Scientist: A flat, helical protein surface poses an awkward problem for a binder: the middle is greasy and wants to be buried, but acidic side chains and an arginine sit around it and want partners. The target here is the flagellar protein FliT from a Rhodospirillales bacterium, and the binder is a nanobody of 112 residues.
The target sequence: MLTDLYAQLTRLHGDLQKLVAAPCRDDDAAQLFARIAAIERKIVTFPPETIDDAIIKLQMLRMEAGGDLPDWQRQMLGQVVSVLKREAGSRQPAAT
The starting binder, our first parent sequence: EVQLVESGGGLVQAGGSLRLSCVASGIILSRFMTAWYRQPPGNERDWVATIMGSREYYADSVKGRFTVSRDNAKNTLYLQMNSLEPEDTATYYCWDNFADIWGQGTLVTVSS

Here is the predicted structure of the unmutated complex.
């Protein structure tokens, strides 16, 4: 479920970039912001159930912290995400 | 208790500048999405500016004149308003996506 929401969020961010690349109506931009906001709240509030969900949660936290995070904290988060991605890949045999 | 408190409003002559502040308490102000809206007298609340992550977005009517910014150390959202026009007269509100709440508003009056 979180993977579907994260895919939707990624698409909406792309749609926003296309919309604001040219003159656009303020109502159209505001509508995309509302859709992005609603999906972000769902991703933040819904509990993770898989390693992929946990990775998404950590990536949302990294985005929220942005560039203000001290270098050592940013490195630690990146290291954890890298390990989880590797473990998700090795623990995902062909699904039935 | 979760609150957003706007300040910095007042009376200013056209062409002037004001800086609004929105201080969050009870939450850490999110980088997901925070925004400024305004409600002109007798009208509906209109979108002004959004900060989302490191990106800033502006309504056409304020583009080039207003700047939204965030100071994470002070848990505060700012709106720098330059070249103010009488049409900017409104009560200004901040909004945080994560808490889905609004502040009480701060009145800005621009006289001609």
């Amino acid at each position: 479920m979180l993977t579907d929401l994260y895919a939707q969020l990624t698409r909406l961010h792309g749609d926003l970039q296309k919309l604001v690349a040219a003159p656009c109506r303020d109502d159209d931009a505001a509508q995309l912001f509302a859709r992005i906001a609603a999906i972000e709240r769902k991703i933040v509030t819904f509990p993770p159930e898989t390693i992929d969900d946990a990775i998404i949660k950590l990536q949302m936290l990294r985005m929220e912290a942005g560039g203000d995070l001290p270098d050592w904290q940013r490195q630690m988060l990146g290291q954890v995400v890298s390990v989880l991605k590797r473990e998700a890949g090795s623990r995902q045999p062909a699904a039935t | 208790e979760v609150q957003l408190v706007e300040s910095g409003g007042g009376l200013v002559q056209a062409g002037g500048s004001l800086r609004l502040s929105c201080v969050a308490s009870g939450i850490i102000l999110s980088r997901f999405m925070t925004a400024w809206y305004r409600q002109p007298p007798g009208n509906e609340r209109d979108w002004v500016a959004t900060i989302m992550g490191s990106r800033e977005y502006y309504a056409d009517s304020v583009k080039g004149r207003f700047t939204v910014s965030r100071d994470n150390a002070k848990n505060t959202l700012y709106l720098q308003m330059n070249s103010l026009e009488p049409e900017d007269t409104a009560t200004y509100y901040c909004w945080d996506n994560f808490a889905d709440i609004w502040g009480q508003g701060t009145l800005v009056t621009v006289s001609s």
What does the interface look like before anything changes?

Colleague: All of it, structures and binding outcomes alike, is computer prediction; nothing has been measured. In the model, the binder's M33, W47, T50 and Y57 gather around the target's F33, with M33 also reaching I36 and A37. F98 lies on the target's V44. Around that core, the binder's R31 pairs with the target's D68, N97 hydrogen-bonds to E40 and R41, and D60 sits uneasily near D26, acid beside acid.

Scientist: Take M52 in CDR2, which rests on the target's H13. Does the M52→Q variant bind more tightly or more loosely than the parent sequence?

Colleague: More loosely, by prediction, so the parent sequence stays. M52 offers a flexible, nonpolar side chain to H13. Q52 is similar in length but polar, and the model can't place the variant reliably. Probably the amide pays a cost for leaving water and finds no sure partner in return.

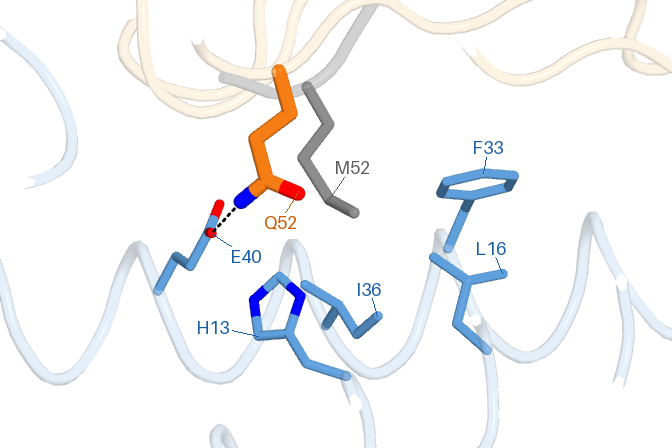
M52→Q in close-up, with the old side chain gray, the new one orange, and the target's H13, L16, F33, I36 and E40 blue. Each close-up shows one of several predicted models, with close polar atoms joined by dashes; the description keeps to bonds found in a majority of the models.

Scientist: Next, S30 in CDR1, at the rim near the target's E64. What is the predicted consequence of S30→H for target engagement?

Colleague: Probably weaker engagement, and the parent sequence is kept. S30 is small and makes only a glancing contact with E64. H30 is a much bulkier ring, and no dependable placement comes out for it. Its size may simply be hard to fit at this edge.

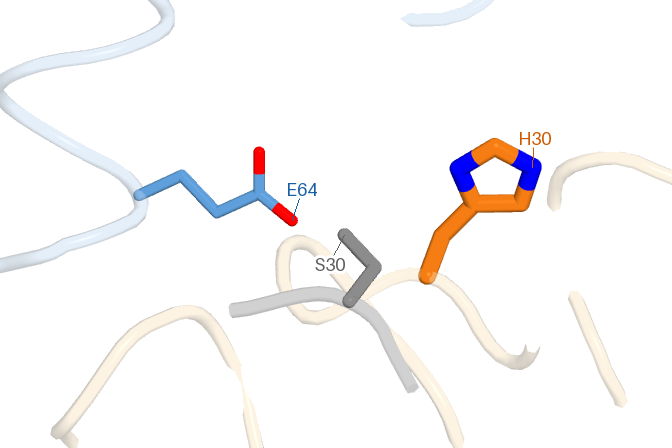
The S30→H mutation in close-up, beside the target's E64.

Scientist: N97 in CDR3 touches the target's A37 and hydrogen-bonds to E40 and R41. Is binding preserved in the N97→K variant?

Colleague: No, it's predicted to be reduced, and N97 remains. Asparagine is compact and can serve an acid and a base at once. K97 could suit E40, but it also brings a positive charge towards R41, and that repulsion is a likely reason for the loss. The variant's own contacts are too uncertain to confirm it.

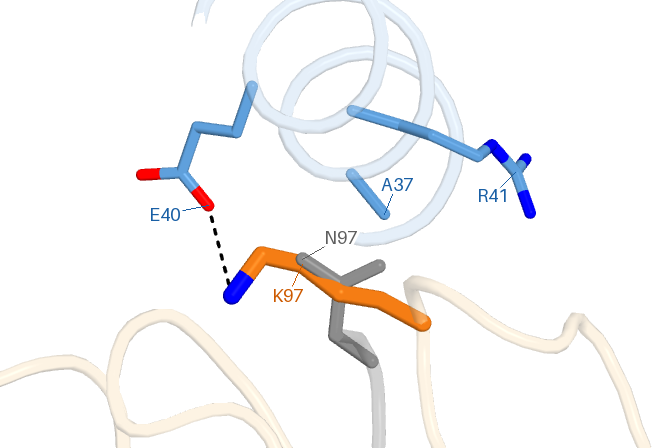
Close-up of N97→K with the target's A37, E40 and R41.

Scientist: Now three mutations together: S30→D+F32→P+F98→H. S30 is at the E64 rim, F32 in CDR1 covers the target's E40, M60 and E64, and F98 in CDR3 lies on V44. How does the set compare with the parent sequence?

Colleague: It probably underperforms, and none of the three is carried forward. D30 would put an acid near the target's E64, P32 gives up an aromatic ring, and H98 puts a more polar ring against V44. Each could plausibly hurt, but they came together, so the blame can't be divided. The model has no trustworthy pose for the variant.

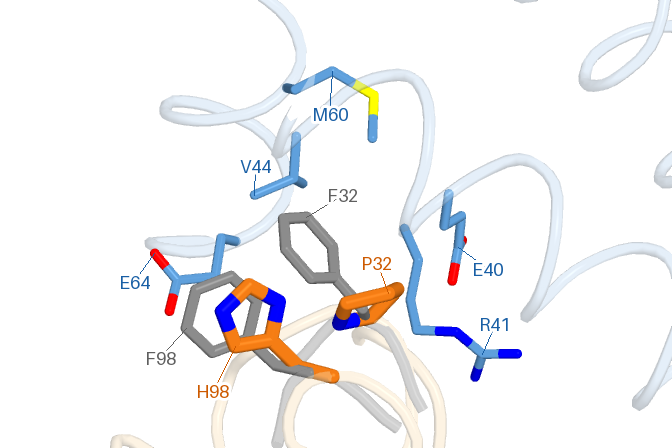
F32→P and F98→H, with the variant laid onto the parent's pose, near the target's E40, R41, V44, M60 and E64.

Scientist: Another set: R31→K+G53→Y+E56→P. R31 in CDR1 packs against the target's E64, A65 and D68 and forms a salt bridge with D68. G53 and E56, both in CDR2, have no steady contact with the target. Tighter or looser?

Colleague: Much tighter, by prediction, and all three mutations enter the parent sequence. K31 keeps the salt bridge to D68 and the contact with E64. Y53 fills what was an empty spot, packing against the target's H13 and M63 and hydrogen-bonding to E40. P56 still touches nothing steadily. Y53 accounts for the new contacts among the three, so it may matter most, but no variant separates them.

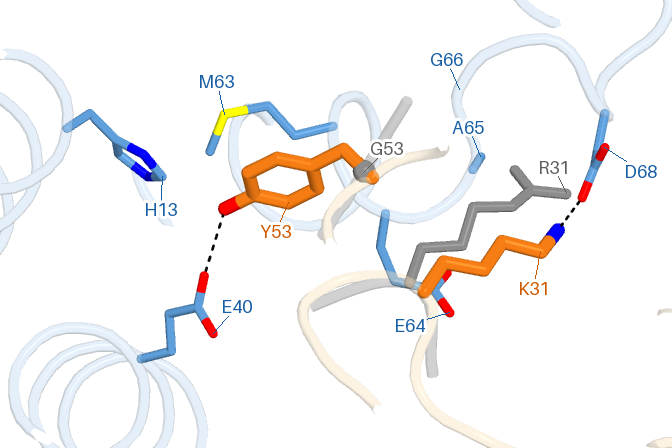
R31→K and G53→Y in close-up, with target residues including H13, E40, M63, E64 and D68.

Scientist: Back to M52, which in this new parent sequence touches the target's H13, F33 and I36. What would M52→W do to engagement?

Colleague: Probably nothing much; the two rank about the same, and M52 stays. W52 does reach further, adding L16 and a hydrogen bond to E40. Meanwhile, Y53 loses its contact with H13, while K31 gains a backbone hydrogen bond to E64. The large ring perhaps crowds its neighbor, so that gains and losses roughly cancel.

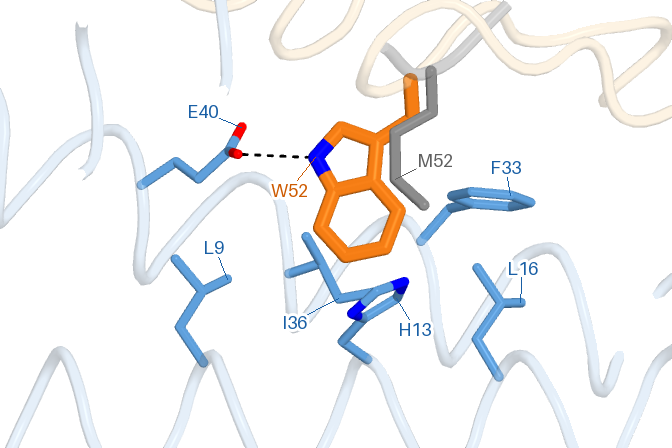
Close-up of M52→W among target residues including H13, L16, F33, I36 and E40.

Scientist: And F32, which now packs on the target's E40, V44, M60 and E64? Is binding preserved with F32→L?

Colleague: Yes, essentially preserved in the predictions, though with no gain, so F32 is kept. L32 is smaller and holds on to M60 and E64 while letting go of E40 and V44. What it retains is nonpolar character, which seems to be enough here.

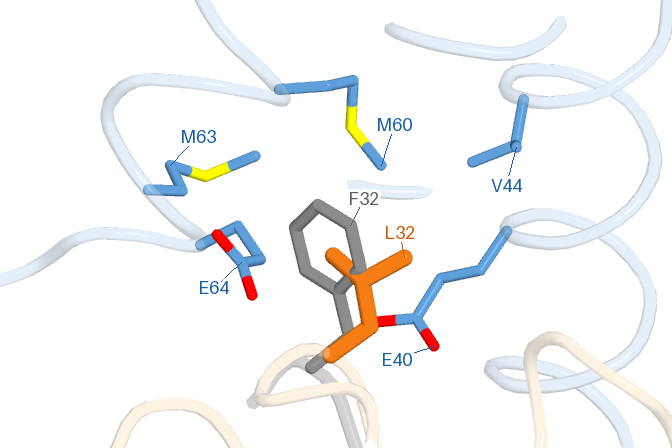
The F32→L mutation in close-up, with the target's E40, V44, M60, M63 and E64.

Scientist: Y57 in CDR2 packs on the target's L16, V20 and F33. How does Y57→F affect the binder?

Colleague: It probably underperforms the parent sequence, which stands. The only chemical change is the lost hydroxyl. F57 still lies on L16 and F33 but no longer on V20. The ring alone therefore seems insufficient; the hydroxyl probably helps at a spot that isn't purely greasy.

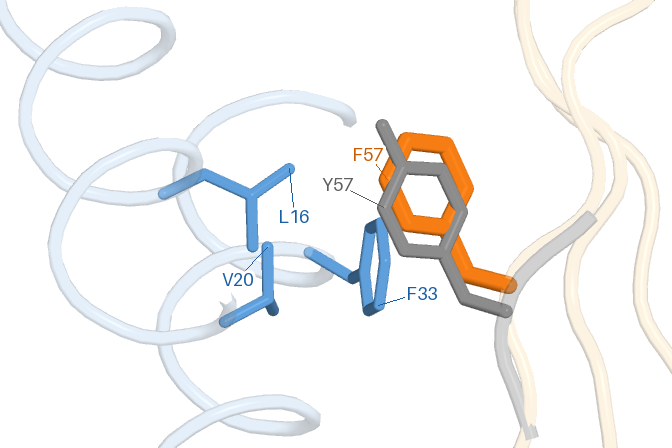
Y57→F in close-up, against the target's L16, V20 and F33.

Scientist: Three in CDR2 now: Y53→D+Y57→V+A59→K. Y53 contacts the target's H13, M63 and E40, Y57 has the contacts you just described, and A59 is a small residue against D26. Tighter or looser than the parent sequence?

Colleague: Far looser, by prediction, and all three are dropped. D53 swaps a ring for an acid close to the target's E40, and V57 removes both ring and hydroxyl. K59 might have been expected to please D26, but any such benefit doesn't rescue the set. The share of each is unknown, and the model offers no reliable pose.

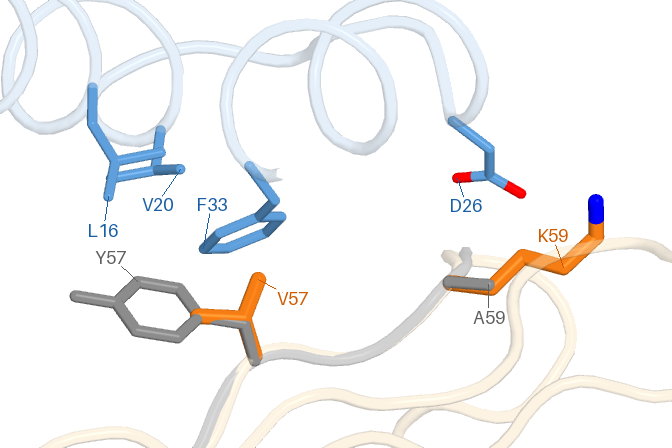
Y57→V and A59→K, with the variant laid onto the parent's pose, near the target's L16, V20, D26 and F33.

Scientist: M33 in CDR1 sits over the target's F33, I36 and A37. What is the consequence of M33→W?

Colleague: Probably much weaker engagement, so M33 remains. Both side chains are nonpolar, so greasiness is not the issue. Size is the likelier one: W33 is bulky and rigid where methionine is slim and flexible. The predicted pose falls apart, which leaves the clash an inference.

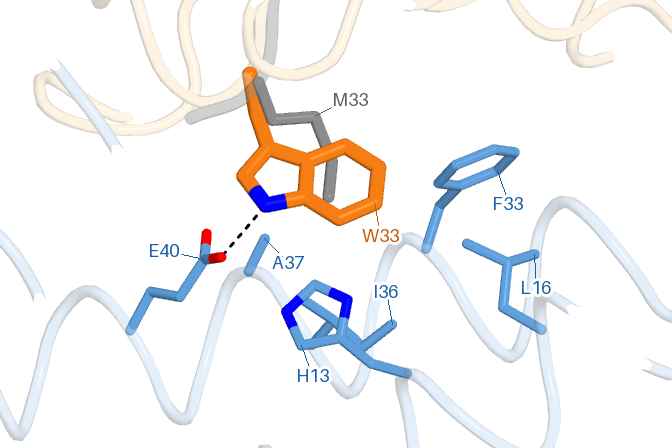
Close-up of M33→W with target residues including F33, I36, A37 and E40.

Scientist: F32 once more, this time F32→K. Is binding preserved?

Colleague: No, it's sharply reduced in the predictions, and F32 is retained. K32 has acids nearby in the target's E40 and E64, yet that doesn't save it. Burying a charge beside V44 and M60 probably costs more than those acids repay. Set against the harmless F32→L, this points to a nonpolar requirement.

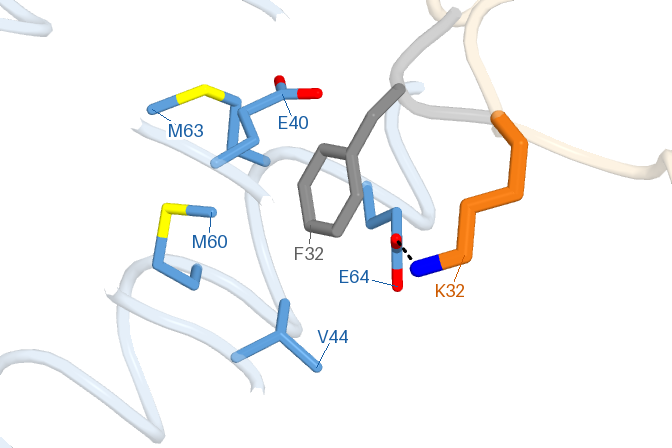
F32→K in close-up, with the target's E40, V44, M60, M63 and E64.

Scientist: Then K31→H+M33→Y+N97→H. K31 is paired with the target's D68, M33 is in the greasy center, and N97 bonds to E40 and R41. How does this variant compare?

Colleague: It probably underperforms the parent sequence by a wide margin, and none of it is carried forward. H31 would be a weaker partner for D68, since histidine is mostly uncharged at neutral pH. Y33 is another large ring in methionine's place, and H97 is bulkier than asparagine. Any of these could contribute, but the variant can't say which, and its pose is unreliable.

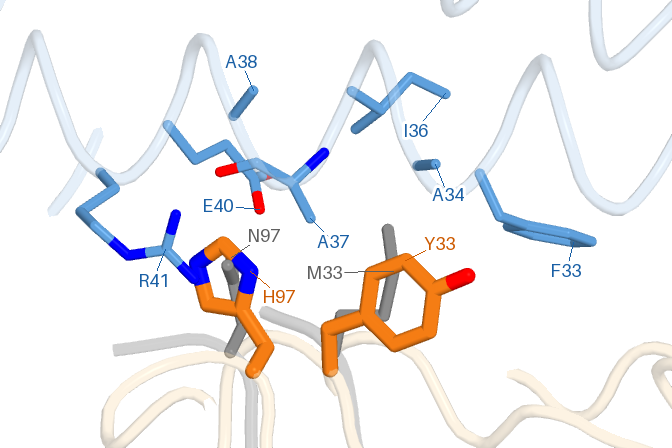
M33→Y and N97→H in close-up, with target residues including F33, I36, A37, E40 and R41.

Scientist: T50 in CDR2 is a small residue touching the target's F33. Does T50→H bind more tightly or more loosely?

Colleague: Far more loosely, according to the predictions, so T50 stays. Threonine fits beside F33 with little bulk. H50 is larger and more polar, and probably can't be accommodated there without disturbing its neighbors. No credible pose emerges to show how.

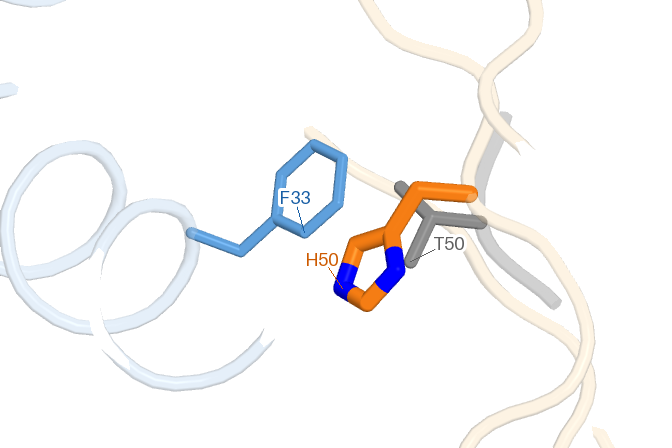
The T50→H mutation in close-up, beside the target's F33.

Scientist: F98 in CDR3 packs on the target's V44. What does F98→I do to engagement?

Colleague: It probably strengthens it, and I98 joins the parent sequence. The contact with V44 survives the change. Elsewhere, N97 gains a backbone hydrogen bond to the target's R41, while M52 loses touch with I36. A compact, branched aliphatic side chain perhaps suits V44 better than a flat ring and lets the loop settle.

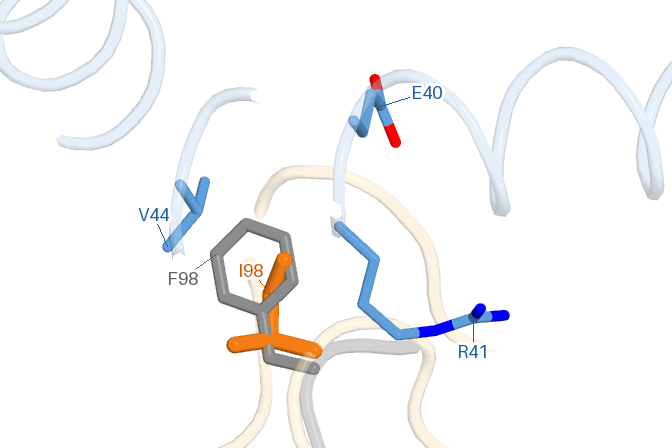
Close-up of F98→I with the target's E40, R41 and V44.

Scientist: M52 again, resting on the target's H13. Is binding preserved with M52→K?

Colleague: Yes, essentially preserved in the model, but not improved, so M52 remains. K52 still packs on H13, adds a hydrogen bond to it, and forms a salt bridge with E40. Those extra polar contacts bring no predicted net gain, possibly because the charge must give up water to make them.

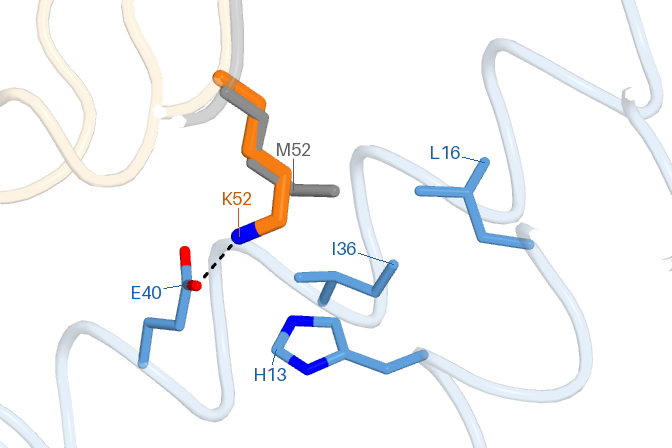
M52→K in close-up, with the target's H13, L16, I36 and E40.

Scientist: L29 is in CDR1 but has no steady contact with the target. How does L29→F affect the binder?

Colleague: It probably outperforms the parent sequence, and F29 is carried forward. F29 doesn't touch the target either, so the benefit must be indirect if it is real. Two contacts appear elsewhere: a backbone hydrogen bond from M33 to the target's E40, and one from R55 to Q17. The larger ring may steady the loop from within, but the contacts don't prove that.

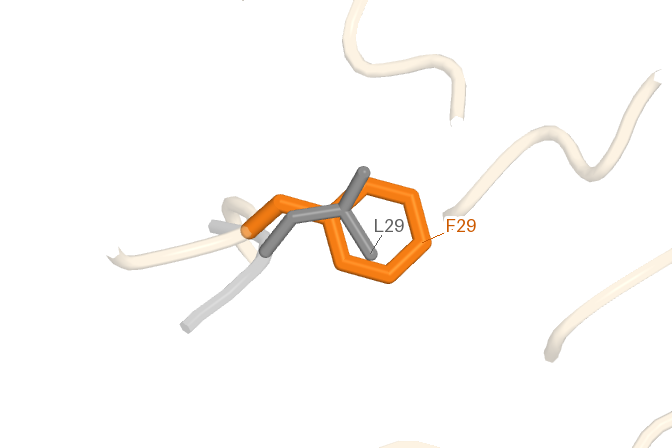
L29→F in close-up; no target residue is near enough to be drawn.

Scientist: Back at the rim, S30 packs on the target's E64. Is S30→T tighter or looser?

Colleague: Neither; it's predicted to bind about as well, and S30 stays. T30 makes the same contact with E64. Both residues are small and carry a hydroxyl, so one extra methyl seems to matter little.

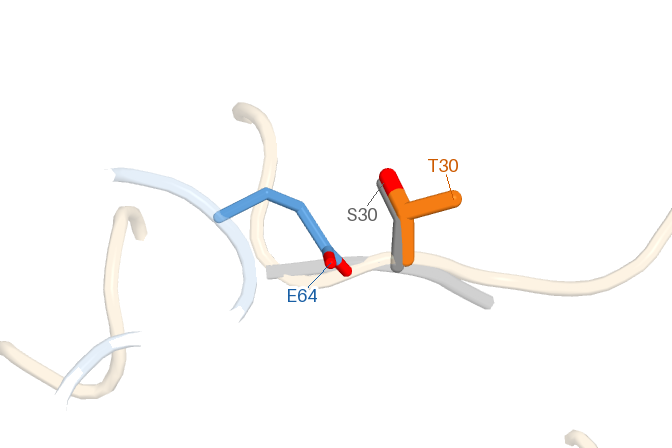
Close-up of S30→T beside the target's E64.

Scientist: Y57 now also hydrogen-bonds to the target's Q17, besides packing on L16, V20 and F33. What follows from Y57→D?

Colleague: Probably far weaker engagement, so Y57 is kept. D57 loses the whole ring and places a negative charge among nonpolar neighbors. That is a likely reason for a heavier loss than F57 showed, though the model finds no firm pose for the variant.

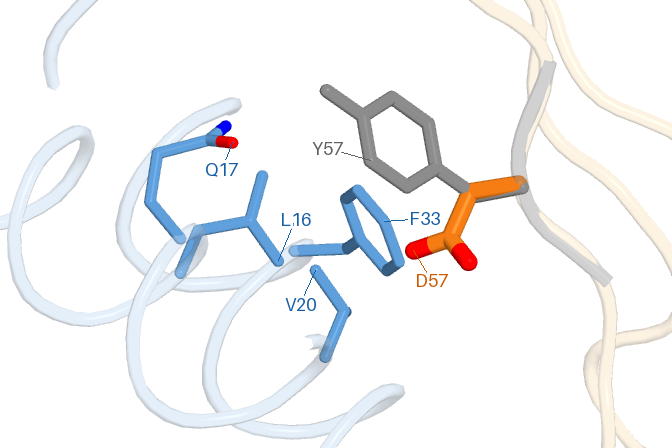
Y57→D, with the variant laid onto the parent's pose, near the target's L16, Q17, V20 and F33.

Scientist: And Y53→L+Y57→Q+D100→S? Y53 packs on the target's H13, M63 and E64 and bonds to E40, Y57 is as before, and D100 in CDR3 forms a salt bridge with R41. Is binding preserved?

Colleague: No, it's predicted to fall sharply, and the parent sequence stands. L53 can't hydrogen-bond through its side chain, Q57 has no ring, and S100 has no charge for R41. All three losses look costly on paper, but they can't be told apart here, and the pose is again unreliable.

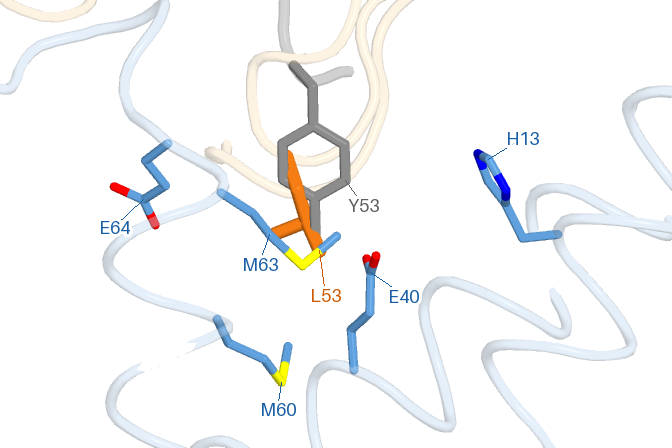
Y53→L in close-up, with the target's H13, E40, M60, M63 and E64.

Scientist: Which design is the overall best, then?

Colleague: The one carrying R31→K, G53→Y, E56→P, F98→I and L29→F. It is predicted to bind far better than the starting binder, with a confident modelled interface.
The final sequence: EVQLVESGGGLVQAGGSLRLSCVASGIIFSKFMTAWYRQPPGNERDWVATIMYSRPYYADSVKGRFTVSRDNAKNTLYLQMNSLEPEDTATYYCWDNIADIWGQGTLVTVSS

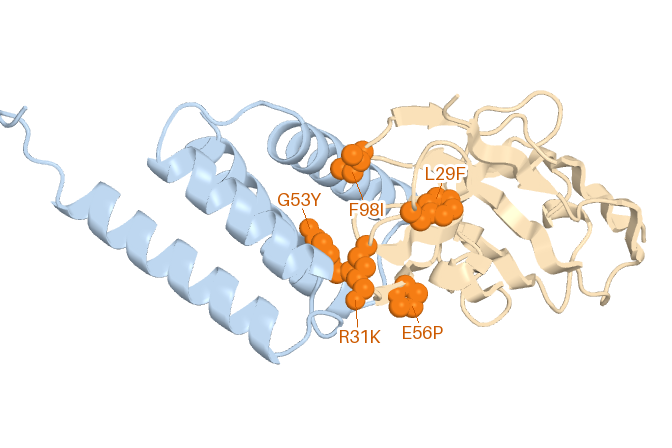
The whole final complex, with the target pale blue, the binder pale orange, and the side chains that differ from the start shown as orange spheres.

Scientist: So what does this target want from a binder?

Colleague: The predictions favor a snug nonpolar center with polar groups placed precisely around it. Over the target's F33, I36 and A37, keep position 33 slim and flexible, as methionine is; tryptophan fails there. Keep position 50 small. Position 57 wants a full tyrosine, ring and hydroxyl together, since phenylalanine loses some binding and aspartate most of it.

At position 32, facing V44 and M60, use a nonpolar side chain: phenylalanine or leucine, not lysine. At 98, isoleucine is favored over phenylalanine against V44. Position 52 is more tolerant: methionine, tryptophan and lysine rank alike, while glutamine did worse in the original background.

Around the edge, a small hydroxyl residue suits position 30, and histidine doesn't. Asparagine at 97 serves both E40 and R41, and lysine there is unfavorable. Tyrosine at 53, lysine at 31 beside D68, and aspartate at 100 beside R41 all make sensible contacts, but their mutations were only tried in company, so their individual worth is unproven. And as L29→F suggests, a residue that never touches the target may still matter.